# Fitting a minibinder to a putative pterin-4-alpha-carbinolamine dehydratase

How does a small protein hold on to a surface that mixes oily side chains, charges and exposed backbone? Covering nonpolar groups is usually favorable, but each polar group taken from water needs a new partner. Our target, a putative pterin-4-alpha-carbinolamine dehydratase, poses this problem to a 72-residue minibinder.

Target sequence: MSLADNKCIPCRGGVPPVPNDRAQALLKELGRGWSLNAQGHLERLFTFPDFAQALAFVNKVGAIAEAEGHHPDLYLAWGKVKVEIWTHKINGLTESDFYLAAKADREFEPFRATAS

Starting binder: GPATLELVSRERVENEHGRESWRLTYRIRYGDESFELTAFRRVGDDKPPIPKFSPPRRDGEPAAEIVYPYDN

This is the structural model for those sequences.
Amino acid sequence: MSLADNKCIPCRGGVPPVPNDRAQALLKELGRGWSLNAQGHLERLFTFPDFAQALAFVNKVGAIAEAEGHHPDLYLAWGKVKVEIWTHKINGLTESDFYLAAKADREFEPFRATAS
Amino acid sequence: GPATLELVSRERVENEHGRESWRLTYRIRYGDESFELTAFRRVGDDKPPIPKFSPPRRDGEPAAEIVYPYDN
Repeated sequence: MSLADNKCIPCRGGVPPVPNDRAQALLKELGRGWSLNAQGHLERLFTFPDFAQALAFVNKVGAIAEAEGHHPDLYLAWGKVKVEIWTHKINGLTESDFYLAAKADREFEPFRATAS
Repeated sequence: GPATLELVSRERVENEHGRESWRLTYRIRYGDESFELTAFRRVGDDKPPIPKFSPPRRDGEPAAEIVYPYDN
């Protein structure tokens, strides 16, 4: 079973964030360069050989996020994409944040084979 | 020269939860190259998400910031 196989669920607000121990377990399951930043948001830097591949990744992640109705912040630079994920309505993390992170990782796999 | 960013199309779309969005396609021109950037904003939002764009650099400074206006 993979985190990327789960559907993101719209947050209604008023629900508690994922407890810290659950968040750490999910973060460990993600692995691969994900961390919590100073604001407690999921964050990962993805690297690419050039700008075109970084942009292609941004477009693919954006399309998934829109289809799922759960969106990240995306920061595009030459050869790099930073992905930041959290649930605004609760100013914290839900399981959907981890599902989206896993989907971004899955989208990255074809780029990894060509990454410098 | 600096990269240029131009909105070239706006298309109404519906996500898996039935919410309508504008799919915005921007053309990025940098030197002799042209790229497409896709962004989304909620229909009815007064402030479109217009990415800030600067020339690509190898040192990793952001060339664009894309912030989706949707609440998760």

Every structure here is a computational prediction, and every outcome is calculated from its interface rather than measured. Each variant edits the parent sequence, meaning the best binder so far.

## Loops and the sheet face

Q: The starting binder has no reliable placement on the target, so we cannot assign it contacts. What does Y68W/N72T, in its tail, do?

A: Predicted affinity falls. The placement stays uncertain, leaving no contacts to explain why.

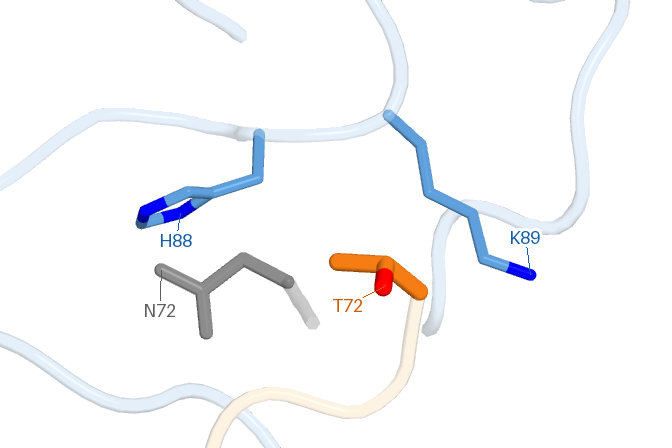
N72T near target H88 and K89, old binder overlaid on the new pose, with the old side chain gray, the new orange and target residues blue. Only one of the repeated predictions is pictured each time, with dashes for its possible hydrogen bonds; the description keeps to bonds found in a majority of the models.

Q: From the same unplaced start, what about E16R/P51R, in a loop and a strand respectively?

A: Predicted affinity rises sharply, and this becomes the parent sequence. R16 makes a salt bridge with target E68 and a backbone hydrogen bond with target A67, despite the target's positive K7 nearby. R51 has no lasting contact, but removing proline may steady its strand. Either edit could be responsible.

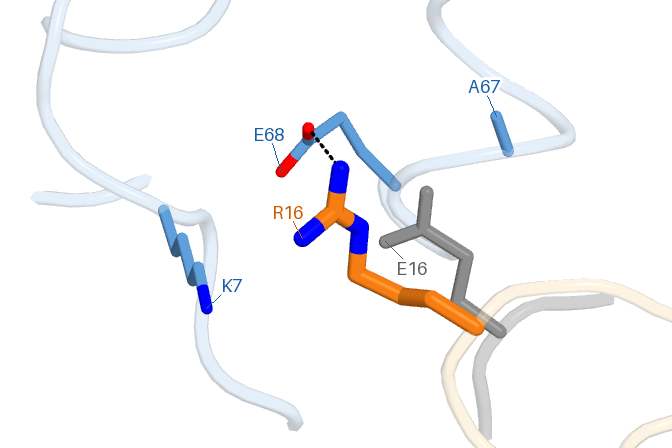
E16R beside target K7, A67 and E68.

Q: Binder S21 hydrogen-bonds to target E66, while L37 rests against target L55. How does S21K/L37Y fare?

A: Predicted affinity falls steeply, and the binder loses its defined placement. Tyrosine may fit poorly against the target helix, though the paired edit leaves that uncertain.

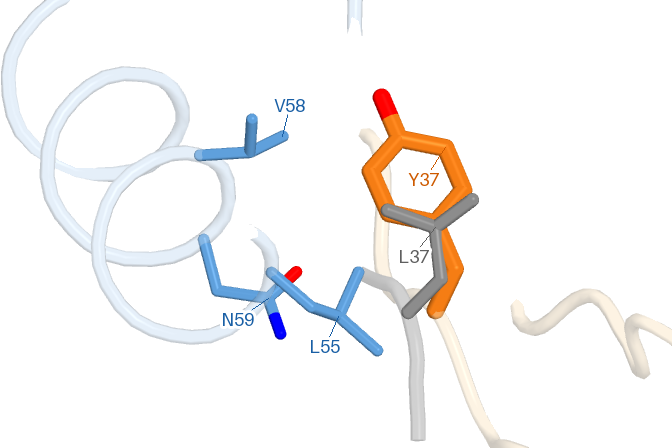
L37Y with target L55, V58 and N59.

## Around the target's strand edge

Q: Binder R51 has no regular partner, and R58 lies against target W78. What follows from R51P/R58H?

A: A large fall in predicted affinity. H58 still meets target W78 and new contacts appear elsewhere, but binder N72 stops packing against target H71. Proline, lacking a backbone NH, may disturb the strand, or histidine may replace arginine poorly.

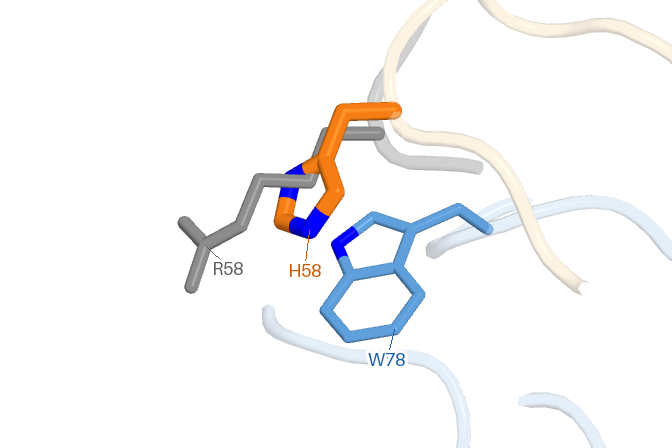
R58H beside target W78.

Q: Binder A63 pairs its backbone with target L76, and V67 touches target D73. What would you expect of A63L/V67E?

A: Predicted affinity falls. L63 touches target A77 but loses the backbone bond, and E67 puts a negative charge beside target D73. Both plausibly weaken the pairing of strands.

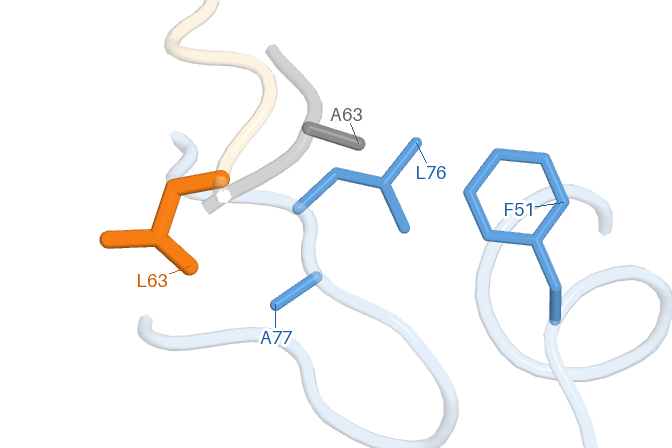
A63L among target F51, L76 and A77.

## Along the target's helix

Q: Suppose we make L37W/R58F, replacing the binder's partners for target L55 and W78 with aromatic rings?

A: The fall in predicted affinity is large. W37 still reaches target L55, while F58 meets target A77 instead of W78. More nonpolar bulk apparently does not ensure a better fit.

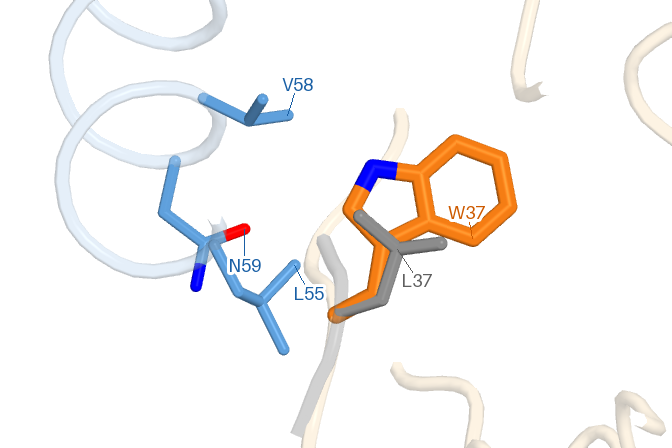
L37W with target L55, V58 and N59.

Q: L37Q/R42W changes that same neighbor of target L55, along with an arginine salt-bridged to target E66. What happens?

A: Predicted affinity drops sharply, with no dependable bound arrangement. Losing a nonpolar contact, a charge pair or both could explain it.

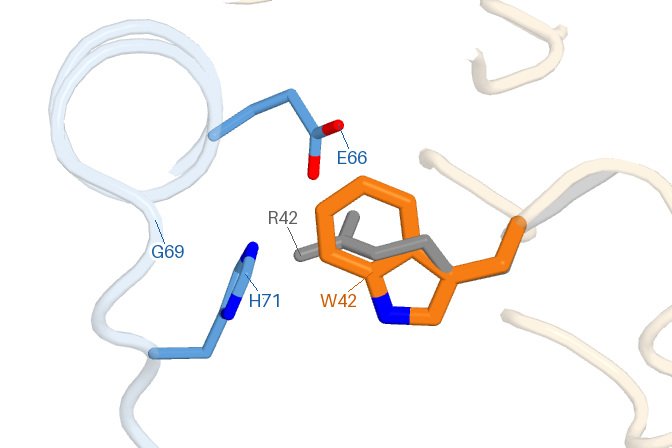
R42W near target E66, G69 and H71, with the variant overlaid on the earlier pose.

Q: Binder R16 engages target A67 and E68, and F40 covers target G62, A63 and E66. Where does R16Y/F40L take us?

A: Far down in predicted affinity. Y16 touches target G69 instead, L40 keeps only target E66, and binder N15 and H17 lose contacts too. The loop seems to shift while coverage of the helix shrinks.

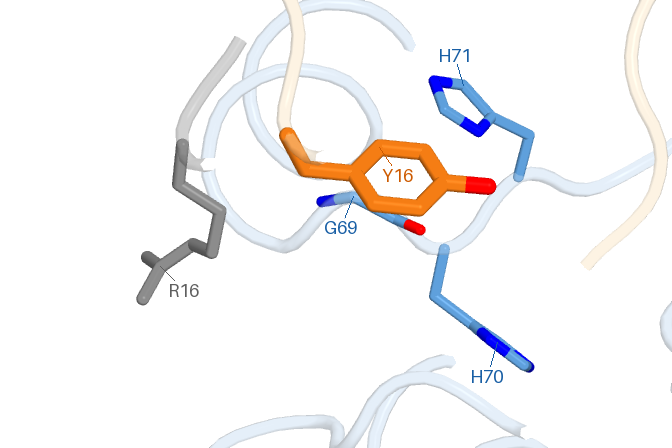
R16Y near target G69, H70 and H71, with the old binder overlaid on the new pose.

## The tail and the nonpolar patch

Q: Binder Y68 sits against target H71 and P72, while R51 has no persistent contact. What does R51K/Y68E do?

A: Predicted affinity falls heavily, and the binder can no longer be placed reliably. Trading a packed ring for a carboxylate is the likelier cause, although it is not tested alone.

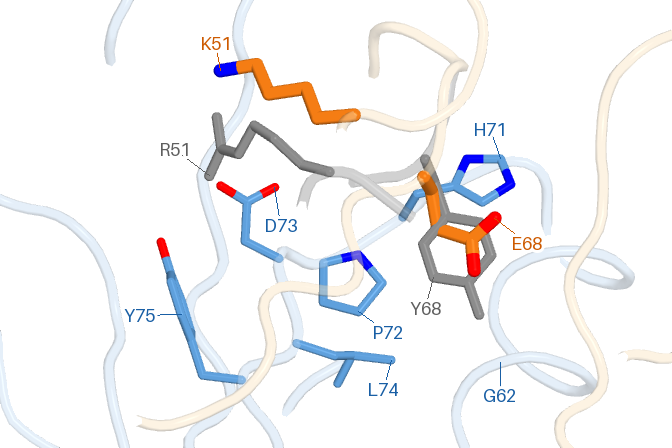
Y68E and R51K with target G62, H71, P72, D73, L74 and Y75.

Q: Binder H17 touches target P10 and bonds to the backbone of target E68. The terminal N72 nestles against target H70, H71 and T87, hydrogen-bonding to nearby backbone. What about H17Q/N72H?

A: Predicted affinity falls a long way. Q17 keeps the hydrogen bond but leaves target P10, and H72 holds no stable contact. Asparagine's compact amide, both donor and acceptor, probably suits these target loops.

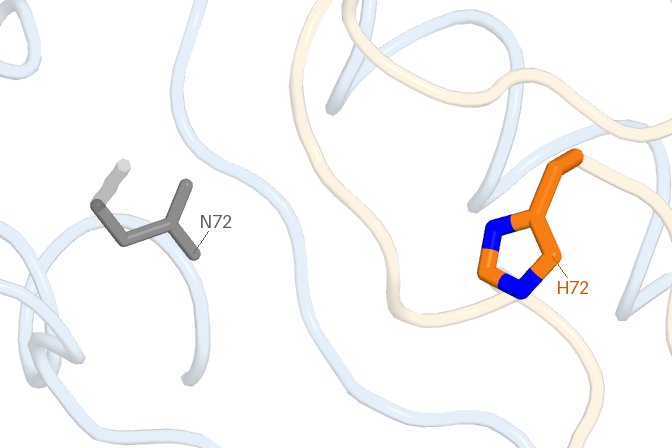
N72H, with the old binder overlaid on the new pose and no target residue near enough to draw.

Q: Binder A64 packs and pairs backbones with target L76, and L37 meets target L55. How does L37H/A64Y do?

A: There is a steep fall in predicted affinity, and no trustworthy placement. Tyrosine may crowd the paired strands, and histidine may be too polar for its neighbor.

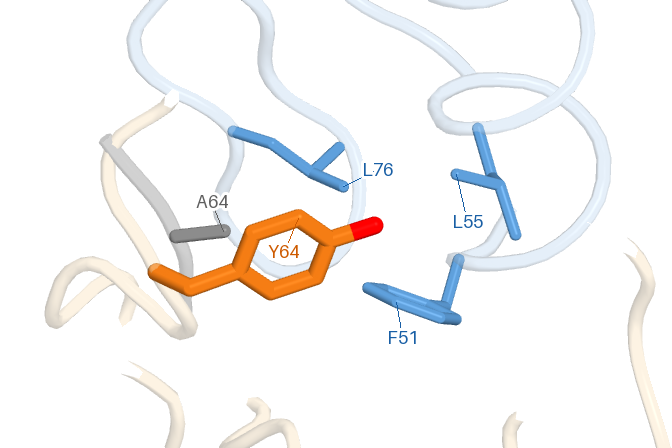
A64Y among target F51, L55 and L76.

Q: Binder P56 and R58 lean on target F51 and W78, respectively. What comes of P56W/R58V?

A: Predicted affinity falls. W56 finds no consistent partner, and V58 only grazes target W78. Proline may shape this loop, while valine probably lacks arginine's reach.

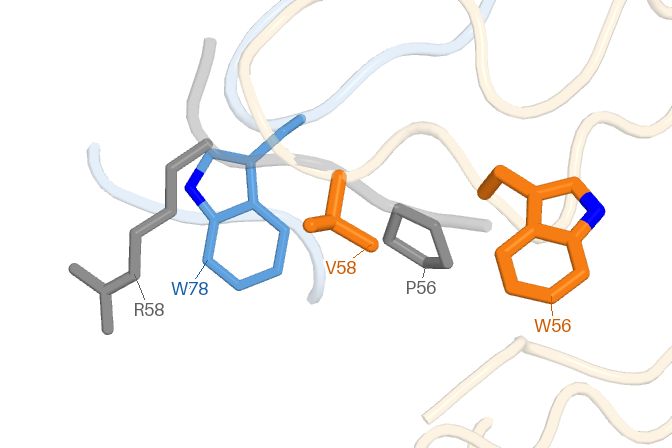
P56W and R58V near target W78, with the old binder overlaid on the new pose.

Q: Binder S21 bonds to target E66, and F35 covers target F51, A52 and L55. What about S21K/F35L?

A: Predicted affinity is about unchanged, so the parent sequence stays. K21 forms a salt bridge with target E66, and L35 keeps the same neighbors. Elsewhere, gains at target F51 and W78 may offset losses at target G62 and A67. Tolerance of K21 here points toward L37Y as the earlier problem.

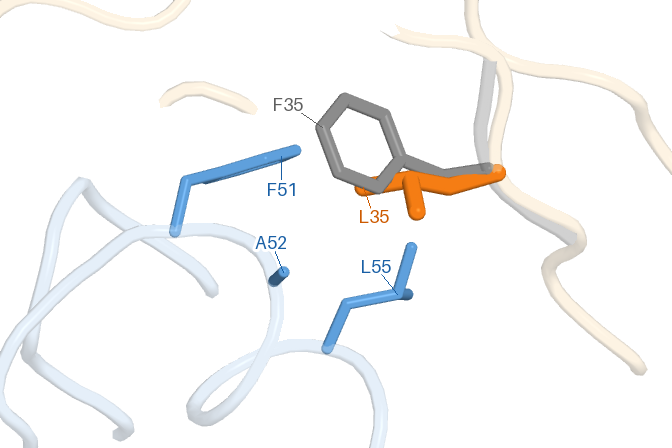
F35L against target F51, A52 and L55.

Q: Now consider E33R/F35Y, changing that same ring and a binder glutamate with no steady partner. Which way does it go?

A: Predicted affinity rises, and both edits enter the parent sequence. Y35 retains target F51, A52 and L55, R33 has no regular contact, and binder R19 comes near the like-charged target K89. These contacts do not explain the gain.

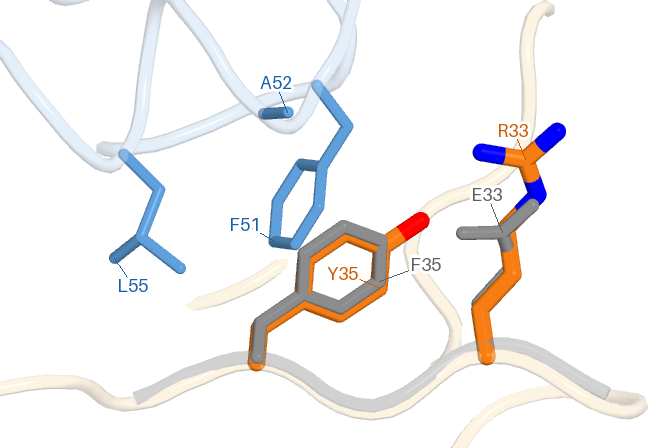
F35Y and E33R with target F51, A52 and L55.

## The loop at the helix end

Q: Binder R16 pairs with target E68 and A67, while P56 touches target F51. What does R16A/P56A do?

A: Predicted affinity falls sharply. A16 keeps only the backbone bond to target A67, A56 loses contact, and binder A63 loses its bond to target L76. Some new packing nearby apparently cannot compensate.

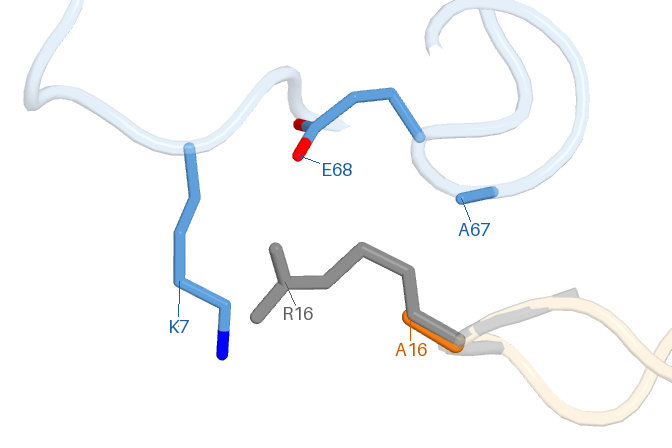
R16A beside target K7, A67 and E68.

Q: R16E/Y70N reverses the charge facing target E68 and replaces a binder tyrosine that has no lasting contact. What do you expect?

A: Predicted affinity falls. E16 merely brushes target K7 and A67, while N70 meets target H88. Losing the loop's hold on the helix end probably outweighs that addition.

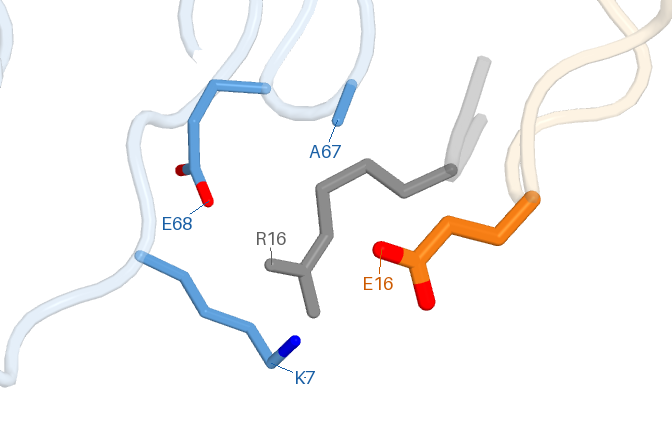
R16E beside target K7, A67 and E68.

Q: And R16W/V67I, where the binder's arginine engages target A67 and E68 and its valine touches target D73?

A: Predicted affinity holds roughly level, and the parent sequence is kept. W16 retains the backbone bond to target A67, packs against target I9 and E68, and hydrogen-bonds to the backbone of target C8 and E68. I67 still touches target D73. Packing and hydrogen bonds may therefore substitute for the salt bridge.

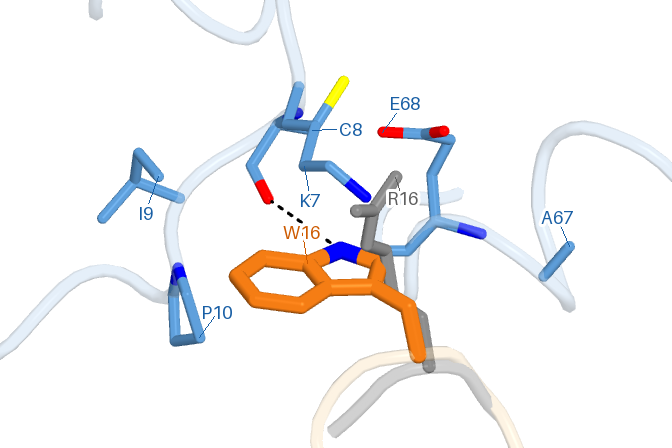
R16W among target K7, C8, I9, P10, A67 and E68.

## The whole interface

The best design carries E16R/E33R/F35Y/P51R, with a confidently modelled interface and far higher predicted affinity than the start.

Final binder: GPATLELVSRERVENRHGRESWRLTYRIRYGDRSYELTAFRRVGDDKPPIRKFSPPRRDGEPAAEIVYPYDN

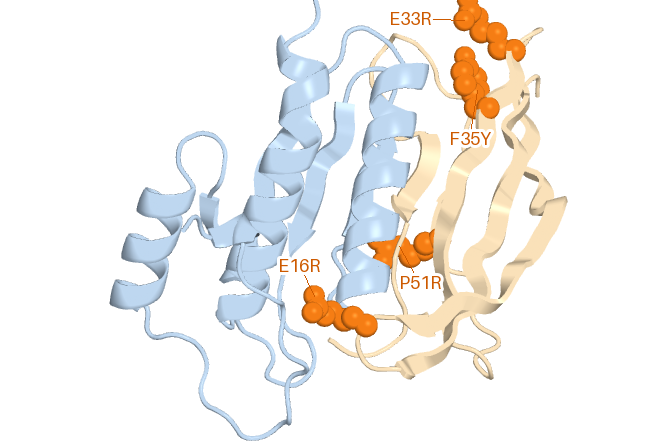
The final complex, with the target pale blue, the binder pale orange and side chains changed from the start as orange spheres.

What does this target want? Because edits come in pairs, single-position preferences remain inferences. Along the target helix, the predictions favor binder Y35, L37 and F40 for packing, with R42 retained. At the helix end, they favor a long side chain at binder position 16 that engages target E68, either arginine or tryptophan.

Binder residues 63 to 66 pair with the backbone of target L74 and L76, and small alanines seem to suit positions 63 and 64. The predictions also favor binder P56 and R58 against the target's aromatic rings, and H17, Y68 and N72 against its loops. Binder R33 and R51 accompany gains without steady contacts of their own.

The predictions argue against aromatic or polar replacements for binder L37, proline at 51, acids at 16, 67 or 68, and bulky side chains at 63 or 64, where the two backbones meet.